The target is ornithine decarboxylase antizyme from Pristionchus pacificus.

Target sequence: MSSSIVLSNNNSNSNSMSMIGQSPPCCSDVPNTPASEEMTRMVKNVVASWEWVPLGKDKVGIIIPADQDHRQVHKSRFVDLLEFCDETMKVKEVIAVFGRADLTVAAGFPRTLRYVGFRVVAPENFPPTLDATTHFAMTYVV

Starting nanobody, numbered sequentially along the chain: DVQLVESGGGLVQPGGSLRLSCAASESIDSKTILAWYRQGPGEQRELVAVISSGGLTIYADSVKGRFTISRDNAKNMVYLLMSNLRPEDTAVYYCNRLNSEPWGQGTQVTVSS

Computed backbone of the complex, before any changes:
């Protein structure tokens, strides 16, 4: 579970992941929780090209494309996404993830994120799943 | 419509290495984000590694420093180099577009002394 949505397991994925699934599916199907399916829908409702990843037990990342224009972001839907993360996914942090090379292309968008309430993640505070030498990250604590 | 077929799995001793390959049936859009997942016995499928069009990589905490994802767009290939393998890395490994269906058959990796 956890990405662990659920409730009690020895997850092998850094022990930050979940434990409950009782009937492992055949290779052609993935059992998705309703929450993770809704998360995907909510993310794409903000910007269709965005994707999300788990970054630990209580953190999720949003992967921001290199050419993100801040005017293409549906801000009320972004607020709805952040509320969903807090209330349903029970995450503590939502992390916007950029490649450092991508920042040249998306120069204005980090400023927009600051106005929403995101703060730059200092390299020493990066989640273990991210490499501060190649990534830039901003976090929203829900 | 792009099919992704995994290969390169096998039996390996703890501390060993394997390289998994994922062949796409046709050219993959350069903006597509590709990922490796794995599912261990009795477990949920979990994300292992992600690679974006710009080469940005993200790894699960359990594999960071040991696994390397890469892509070769000219050959329509995605790779997962696994080193310093541990018994808990035993799983069926799947390649896919991030957050997408359907799944291929996967490739079995077994780490056993």

All structures and outcomes here were computed, with each effect judged by comparing predicted interfaces rather than by experiment.

## Design 1: L56Q

The binder's Leu56, in CDR2, rested against target Val97, Phe98 and His135. With glutamine there, predicted affinity was higher, and this became the parent sequence.

Gln56 lay against target Gly99 and His135. The binder moved a little, bringing its Ile58 onto target Thr129, while its Thr57 and Glu101 lost hydrogen bonds to target His135 and Asn32. The gain may reflect this reseating as much as the more polar side chain.

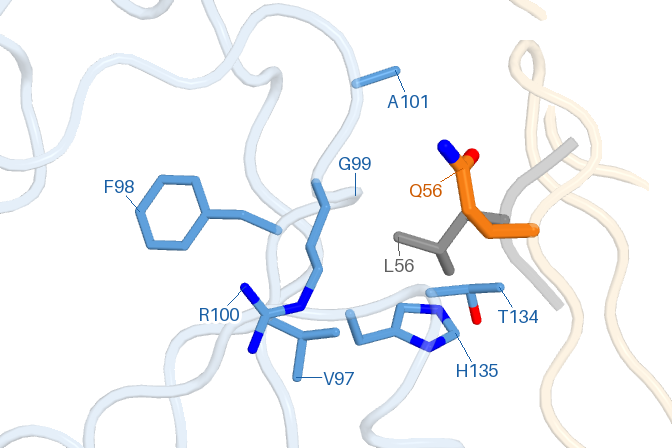
L56Q near target Val97, Phe98, Gly99 and His135, with the old side chain gray, the new one orange and the target blue. The close-ups each come from a single predicted structure, whose polar contacts are dashed; the text counts only contacts that most of the models share.

## Design 2: I33S

In CDR1, binder Ile33 touched target Glu51 and Ile63. Serine was predicted to strengthen binding greatly and was carried forward.

Ser33 hydrogen-bonded to Glu51 through both backbone and side chain, while binder Asn99 gave up its own bond to that glutamate. A small hydroxyl-bearing residue probably suited the carboxylate better than a branched hydrocarbon did.

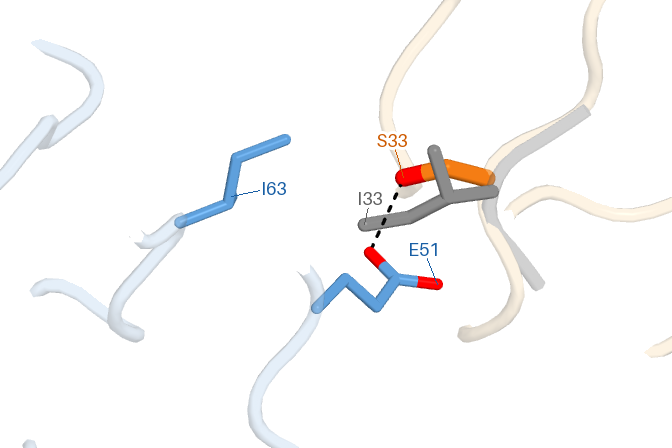
I33S beside target Glu51 and Ile63.

## Design 3: I58L

Binder Ile58, in CDR2, contacted target Thr129 and Leu130. The modelled interface deteriorated with leucine, so isoleucine stayed.

Leu58 reached the same two residues from a somewhat altered position. The contacts did not explain the loss, though the different branching may have fitted less well.

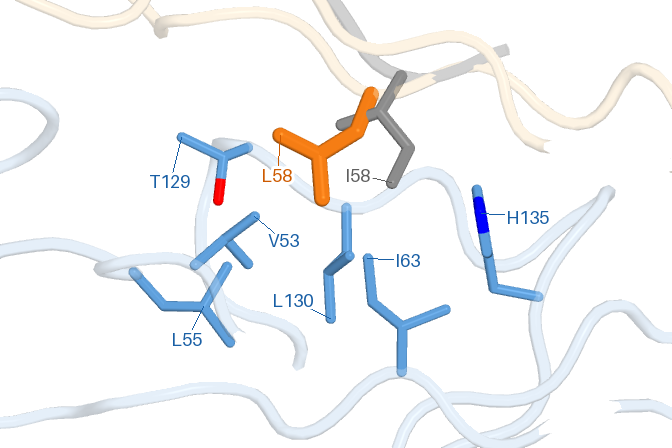
I58L with target Thr129, Leu130 and their surroundings.

## Design 4: L98F+N99L

In the binder's CDR3, Leu98 lay against target Glu51 and Val53. Its neighbor Asn99 touched target Thr40 and Trp52 and hydrogen-bonded to the Trp52 backbone. Predicted affinity was far lower for the double mutant, which was dropped.

No reliable binding arrangement emerged. Leucine cannot make asparagine's side-chain hydrogen bond, and phenylalanine may have been too bulky, but their effects could not be separated.

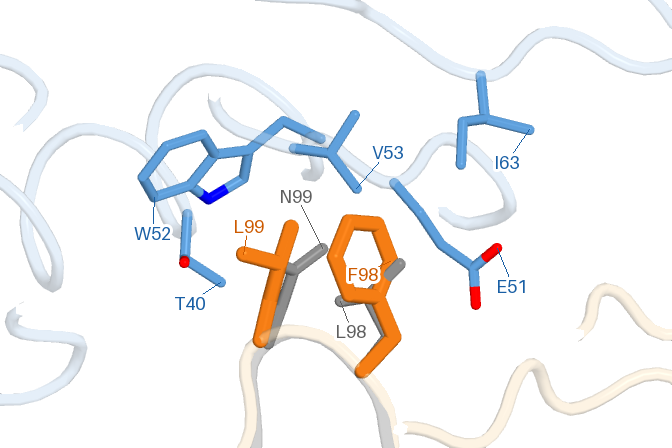
L98F+N99L overlaid on the parent's pose, near target Thr40, Glu51, Trp52 and Val53.

## Design 5: S33A

Binder Ser33 held target Glu51 with two hydrogen bonds. Changing it to alanine was predicted to weaken binding sharply, and serine was kept.

Ala33 retained only the backbone bond. As the binder shifted, its Leu47 lost contact with target Val53, and its Leu98 with Glu51. Since alanine is essentially serine without the hydroxyl, small size alone appeared insufficient.

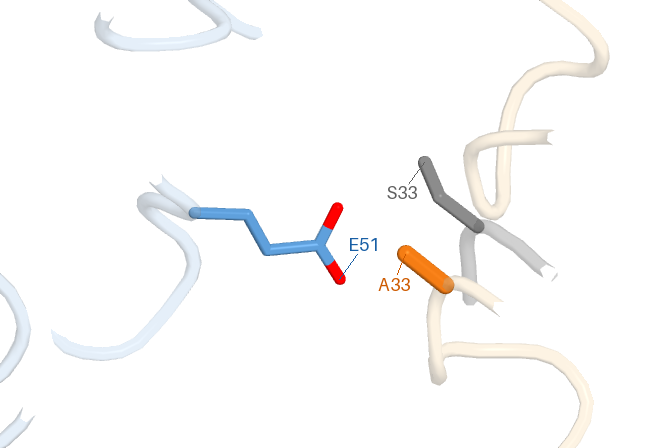
S33A next to target Glu51.

## Design 6: T32V+S33R

Binder Thr32 only grazed target Glu51, whereas Ser33 bonded to it twice. The modelled interface deteriorated badly, and neither mutation was adopted.

The binder could not be placed with confidence. Arginine complements glutamate in charge but may have been too long for this spot; valine's share in the loss remained unknown.

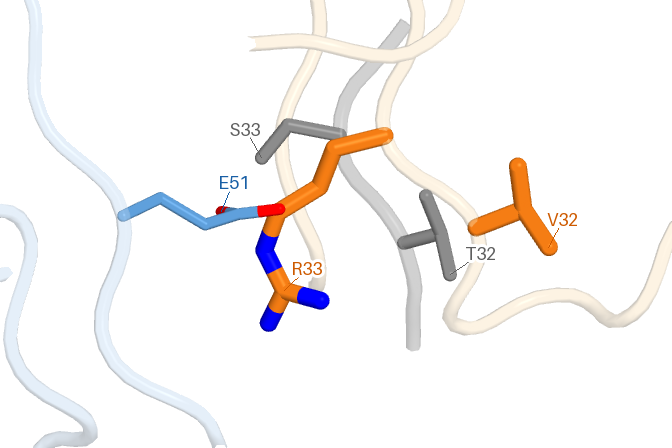
T32V+S33R superimposed on the parent's pose at target Glu51.

## Design 7: S33K

Lysine alone replaced binder Ser33, the hydrogen-bonding partner of target Glu51. Predicted affinity was much lower, leaving the parent sequence unchanged.

Lys33 did form a salt bridge with Glu51, but the binder docked in a different way. This suggested that the original arrangement could not accommodate a long side chain here, even one of opposite charge to the glutamate.

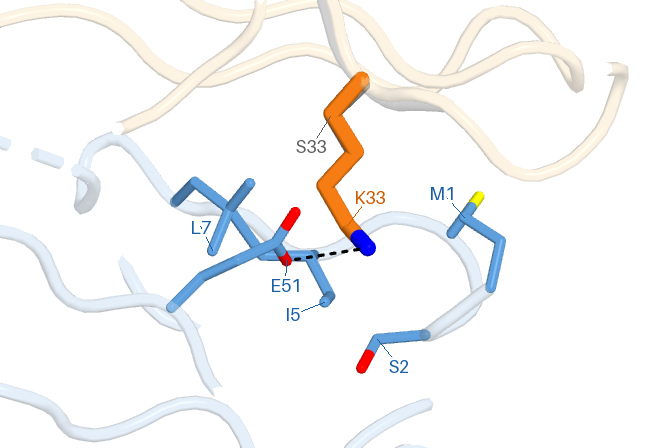
S33K with the parent binder laid onto the new pose, showing target Met1, Ser2, Ile5, Leu7 and Glu51.

## Design 8: S33K+N99L

This pair replaced binder Ser33 and Asn99, which hydrogen-bonded to target Glu51 and the Trp52 backbone, respectively. It was predicted to weaken binding severely and was set aside.

The model found no convincing complex. S33K had already been damaging alone, so the result said little about Leu99 except that it offered no rescue.

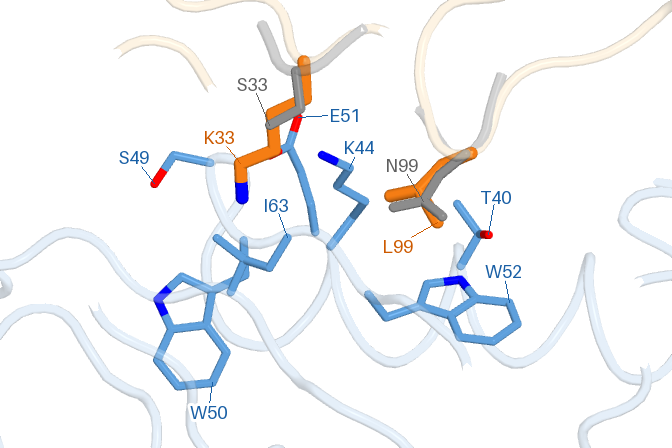
S33K+N99L placed on the parent's pose, near target Thr40, Glu51 and Trp52.

## Design 9: N99M

Here methionine took the place of binder Asn99, which touched target Thr40 and Trp52 and bonded to the latter's backbone. Predicted affinity was lower, and asparagine remained.

Met99 leaned on target Pro31 and Trp52 without the hydrogen bond. Binder Leu47 also slipped off target Val53, and Leu98 off Glu51. Nonpolar contact apparently could not replace a directional bond that helped position the loop.

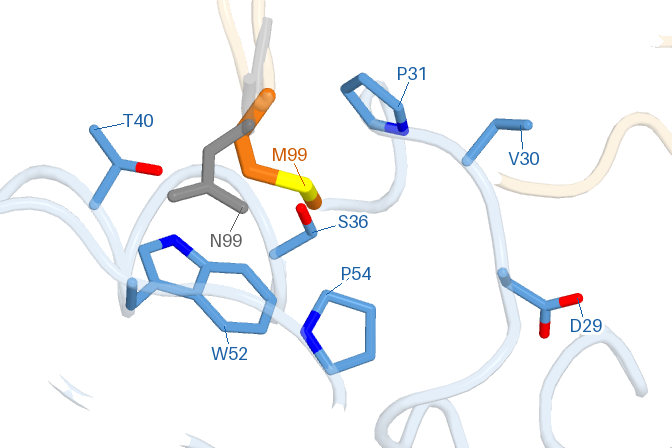
N99M among target Pro31, Thr40 and Trp52.

## Design 10: N99F

Phenylalanine was substituted for the same binder Asn99, beside target Thr40 and Trp52. The modelled interface deteriorated markedly, so the mutation was discarded.

No dependable pose was obtained. Like methionine, phenylalanine cannot supply the bond to the Trp52 backbone, and its rigid ring was probably harder to fit.

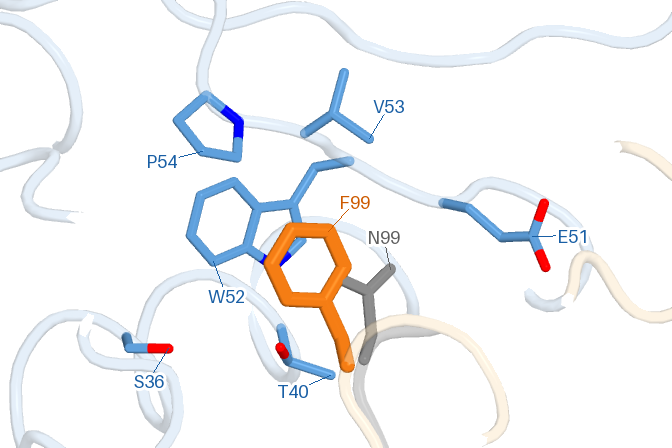
N99F overlaid on the parent's pose, near target Thr40 and Trp52.

## Design 11: S33E

Binder Ser33, with its two bonds to target Glu51, was changed to glutamate. A large drop in predicted affinity followed, and the parent sequence stood.

The binder's placement was uncertain. A longer, negatively charged side chain facing Glu51 would likely add repulsion to crowding.

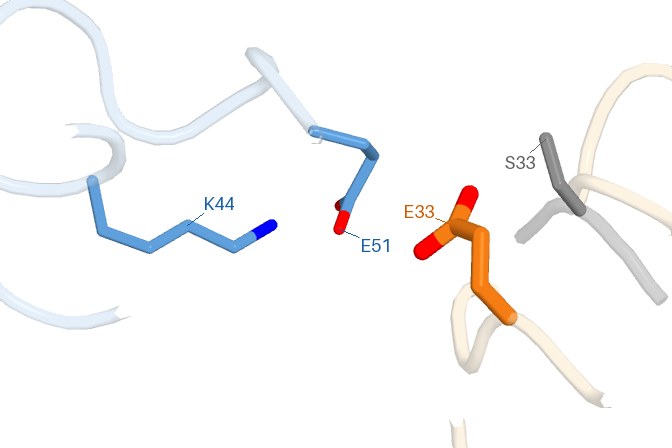
S33E with target Lys44 and Glu51.

## Design 12: V50I+L98P

Binder Val50, in CDR2, brushed target Val53, while Leu98 contacted both Val53 and Glu51. Together the mutations were predicted to weaken binding greatly, and they went no further.

There was no trustworthy complex to inspect. Proline might have distorted CDR3 while removing leucine's contacts, but V50I could also have contributed.

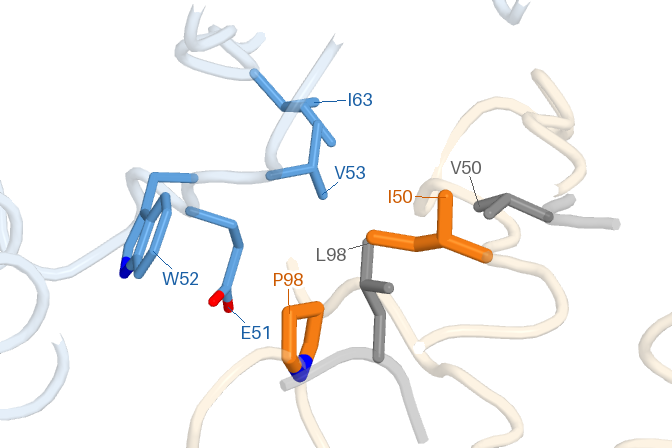
V50I+L98P near target Glu51, Trp52, Val53 and Ile63.

## Design 13: S52K+G55S

Neither Ser52 nor Gly55, both in the binder's CDR2, had a consistent contact with the target. The modelled interface improved, making this design the new parent sequence.

With a small change in pose, Lys52 formed a salt bridge with target Glu51 and lay against Ile63. Ser55 touched target Thr134 and hydrogen-bonded to it through the binder's backbone. Lysine's reach seemed to suit position 52 better than position 33, although both mutations added contacts and neither was tested alone.

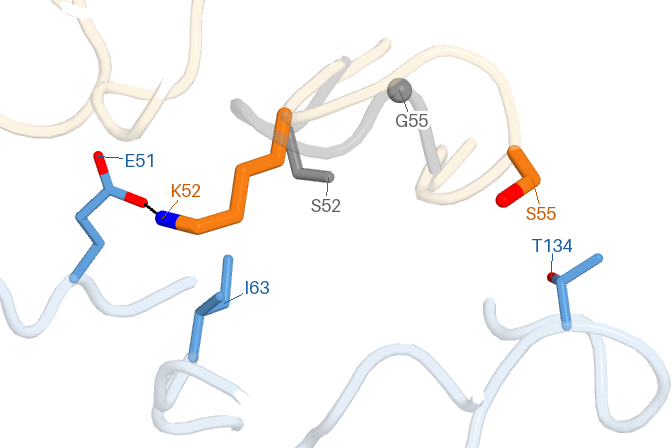
S52K+G55S with target Glu51, Ile63 and Thr134.

## Design 14: I58P+L98A

Binder Ile58 rested on target Thr129 and Leu130, and Leu98 on target Glu51 and Val53. Predicted affinity fell steeply, so both original residues were retained.

The model did not settle on a credible arrangement. Nonpolar contact was probably lost at two sites, and proline may have disturbed the backbone beside binder Tyr59, which bonded to Thr129. Neither mutation could be singled out.

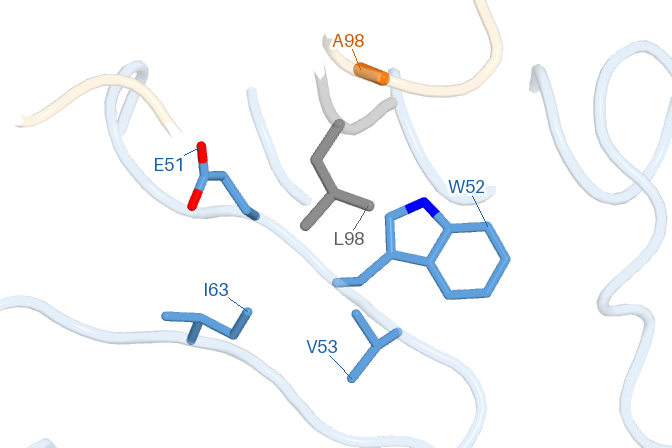
The L98A mutation laid onto the parent's pose, near target Glu51, Trp52, Val53 and Ile63.

## Design 15: S33Y

Tyrosine replaced binder Ser33, which now shared target Glu51 with binder Lys52. The modelled interface deteriorated substantially, and serine stayed.

Tyr33 lay against target Glu51 and Ile63 without serine's hydrogen bonds. Binder Asn99 gained bonds to target Glu51 and Trp52, but the Lys52 salt bridge disappeared, and binder Gln44 and Arg45 lost touch with target Val30 and Pro31. The ring probably nudged the binder out of position.

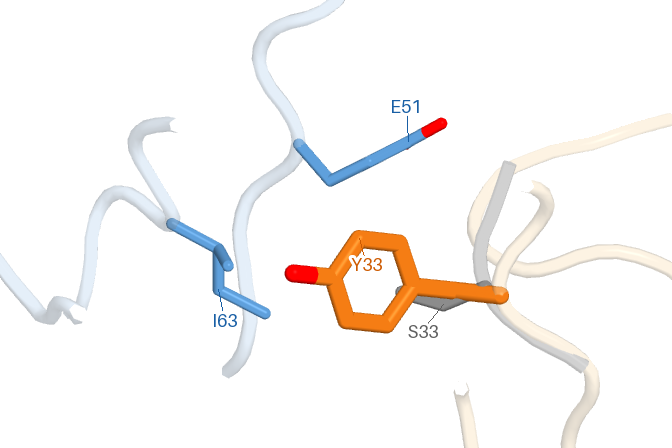
S33Y against target Glu51 and Ile63.

## What the predictions favor

The best sequence was design 13, carrying I33S+S52K+G55S+L56Q. Its interface was confidently modelled, and its predicted affinity was far higher than that of the starting nanobody.

Final sequence: DVQLVESGGGLVQPGGSLRLSCAASESIDSKTSLAWYRQGPGEQRELVAVIKSGSQTIYADSVKGRFTISRDNAKNMVYLLMSNLRPEDTAVYYCNRLNSEPWGQGTQVTVSS

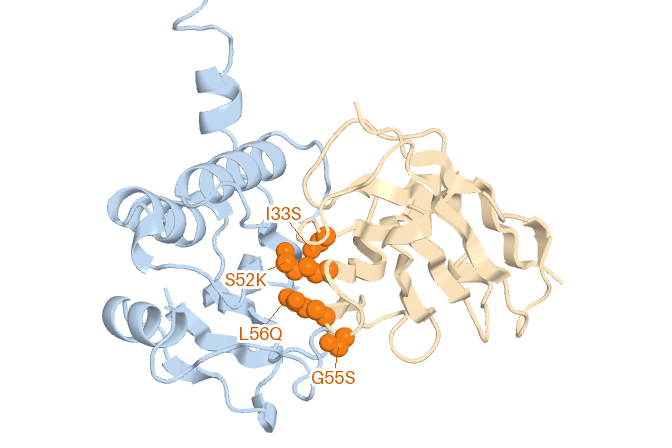
The whole final complex, with the target pale blue, the binder pale orange and the mutated side chains as orange spheres.

The predictions centered on the target strand from Glu51 to Pro54. They favored meeting Glu51 with a small hydroxyl side chain at binder position 33 and, on the evidence of a paired mutation, a lysine from position 52. Asparagine was preferred at 99, where it bonded to the target's Trp52 backbone. Binder Leu47 and Leu98 covered target Val53, though Leu98 was only ever mutated in pairs.

Along target Pro128 to His135, the favored binder residues were Ser55, Gln56 and the β-branched Ile58, supported by the backbone bond from Tyr59 and contacts from Asp61 and Lys64. Binder framework residues Tyr37, Gln44, Arg45 and Trp103 covered target Val30 to Asn32, but were never varied. Nor was binder Glu101, which sat near the like-charged target Glu37.

The predictions argued against large or nonpolar residues at binder position 33, hydrophobic replacements at 99 and leucine at 58. Above all, they disfavored trading the hydrogen bonds to target Glu51 and Trp52 for extra bulk.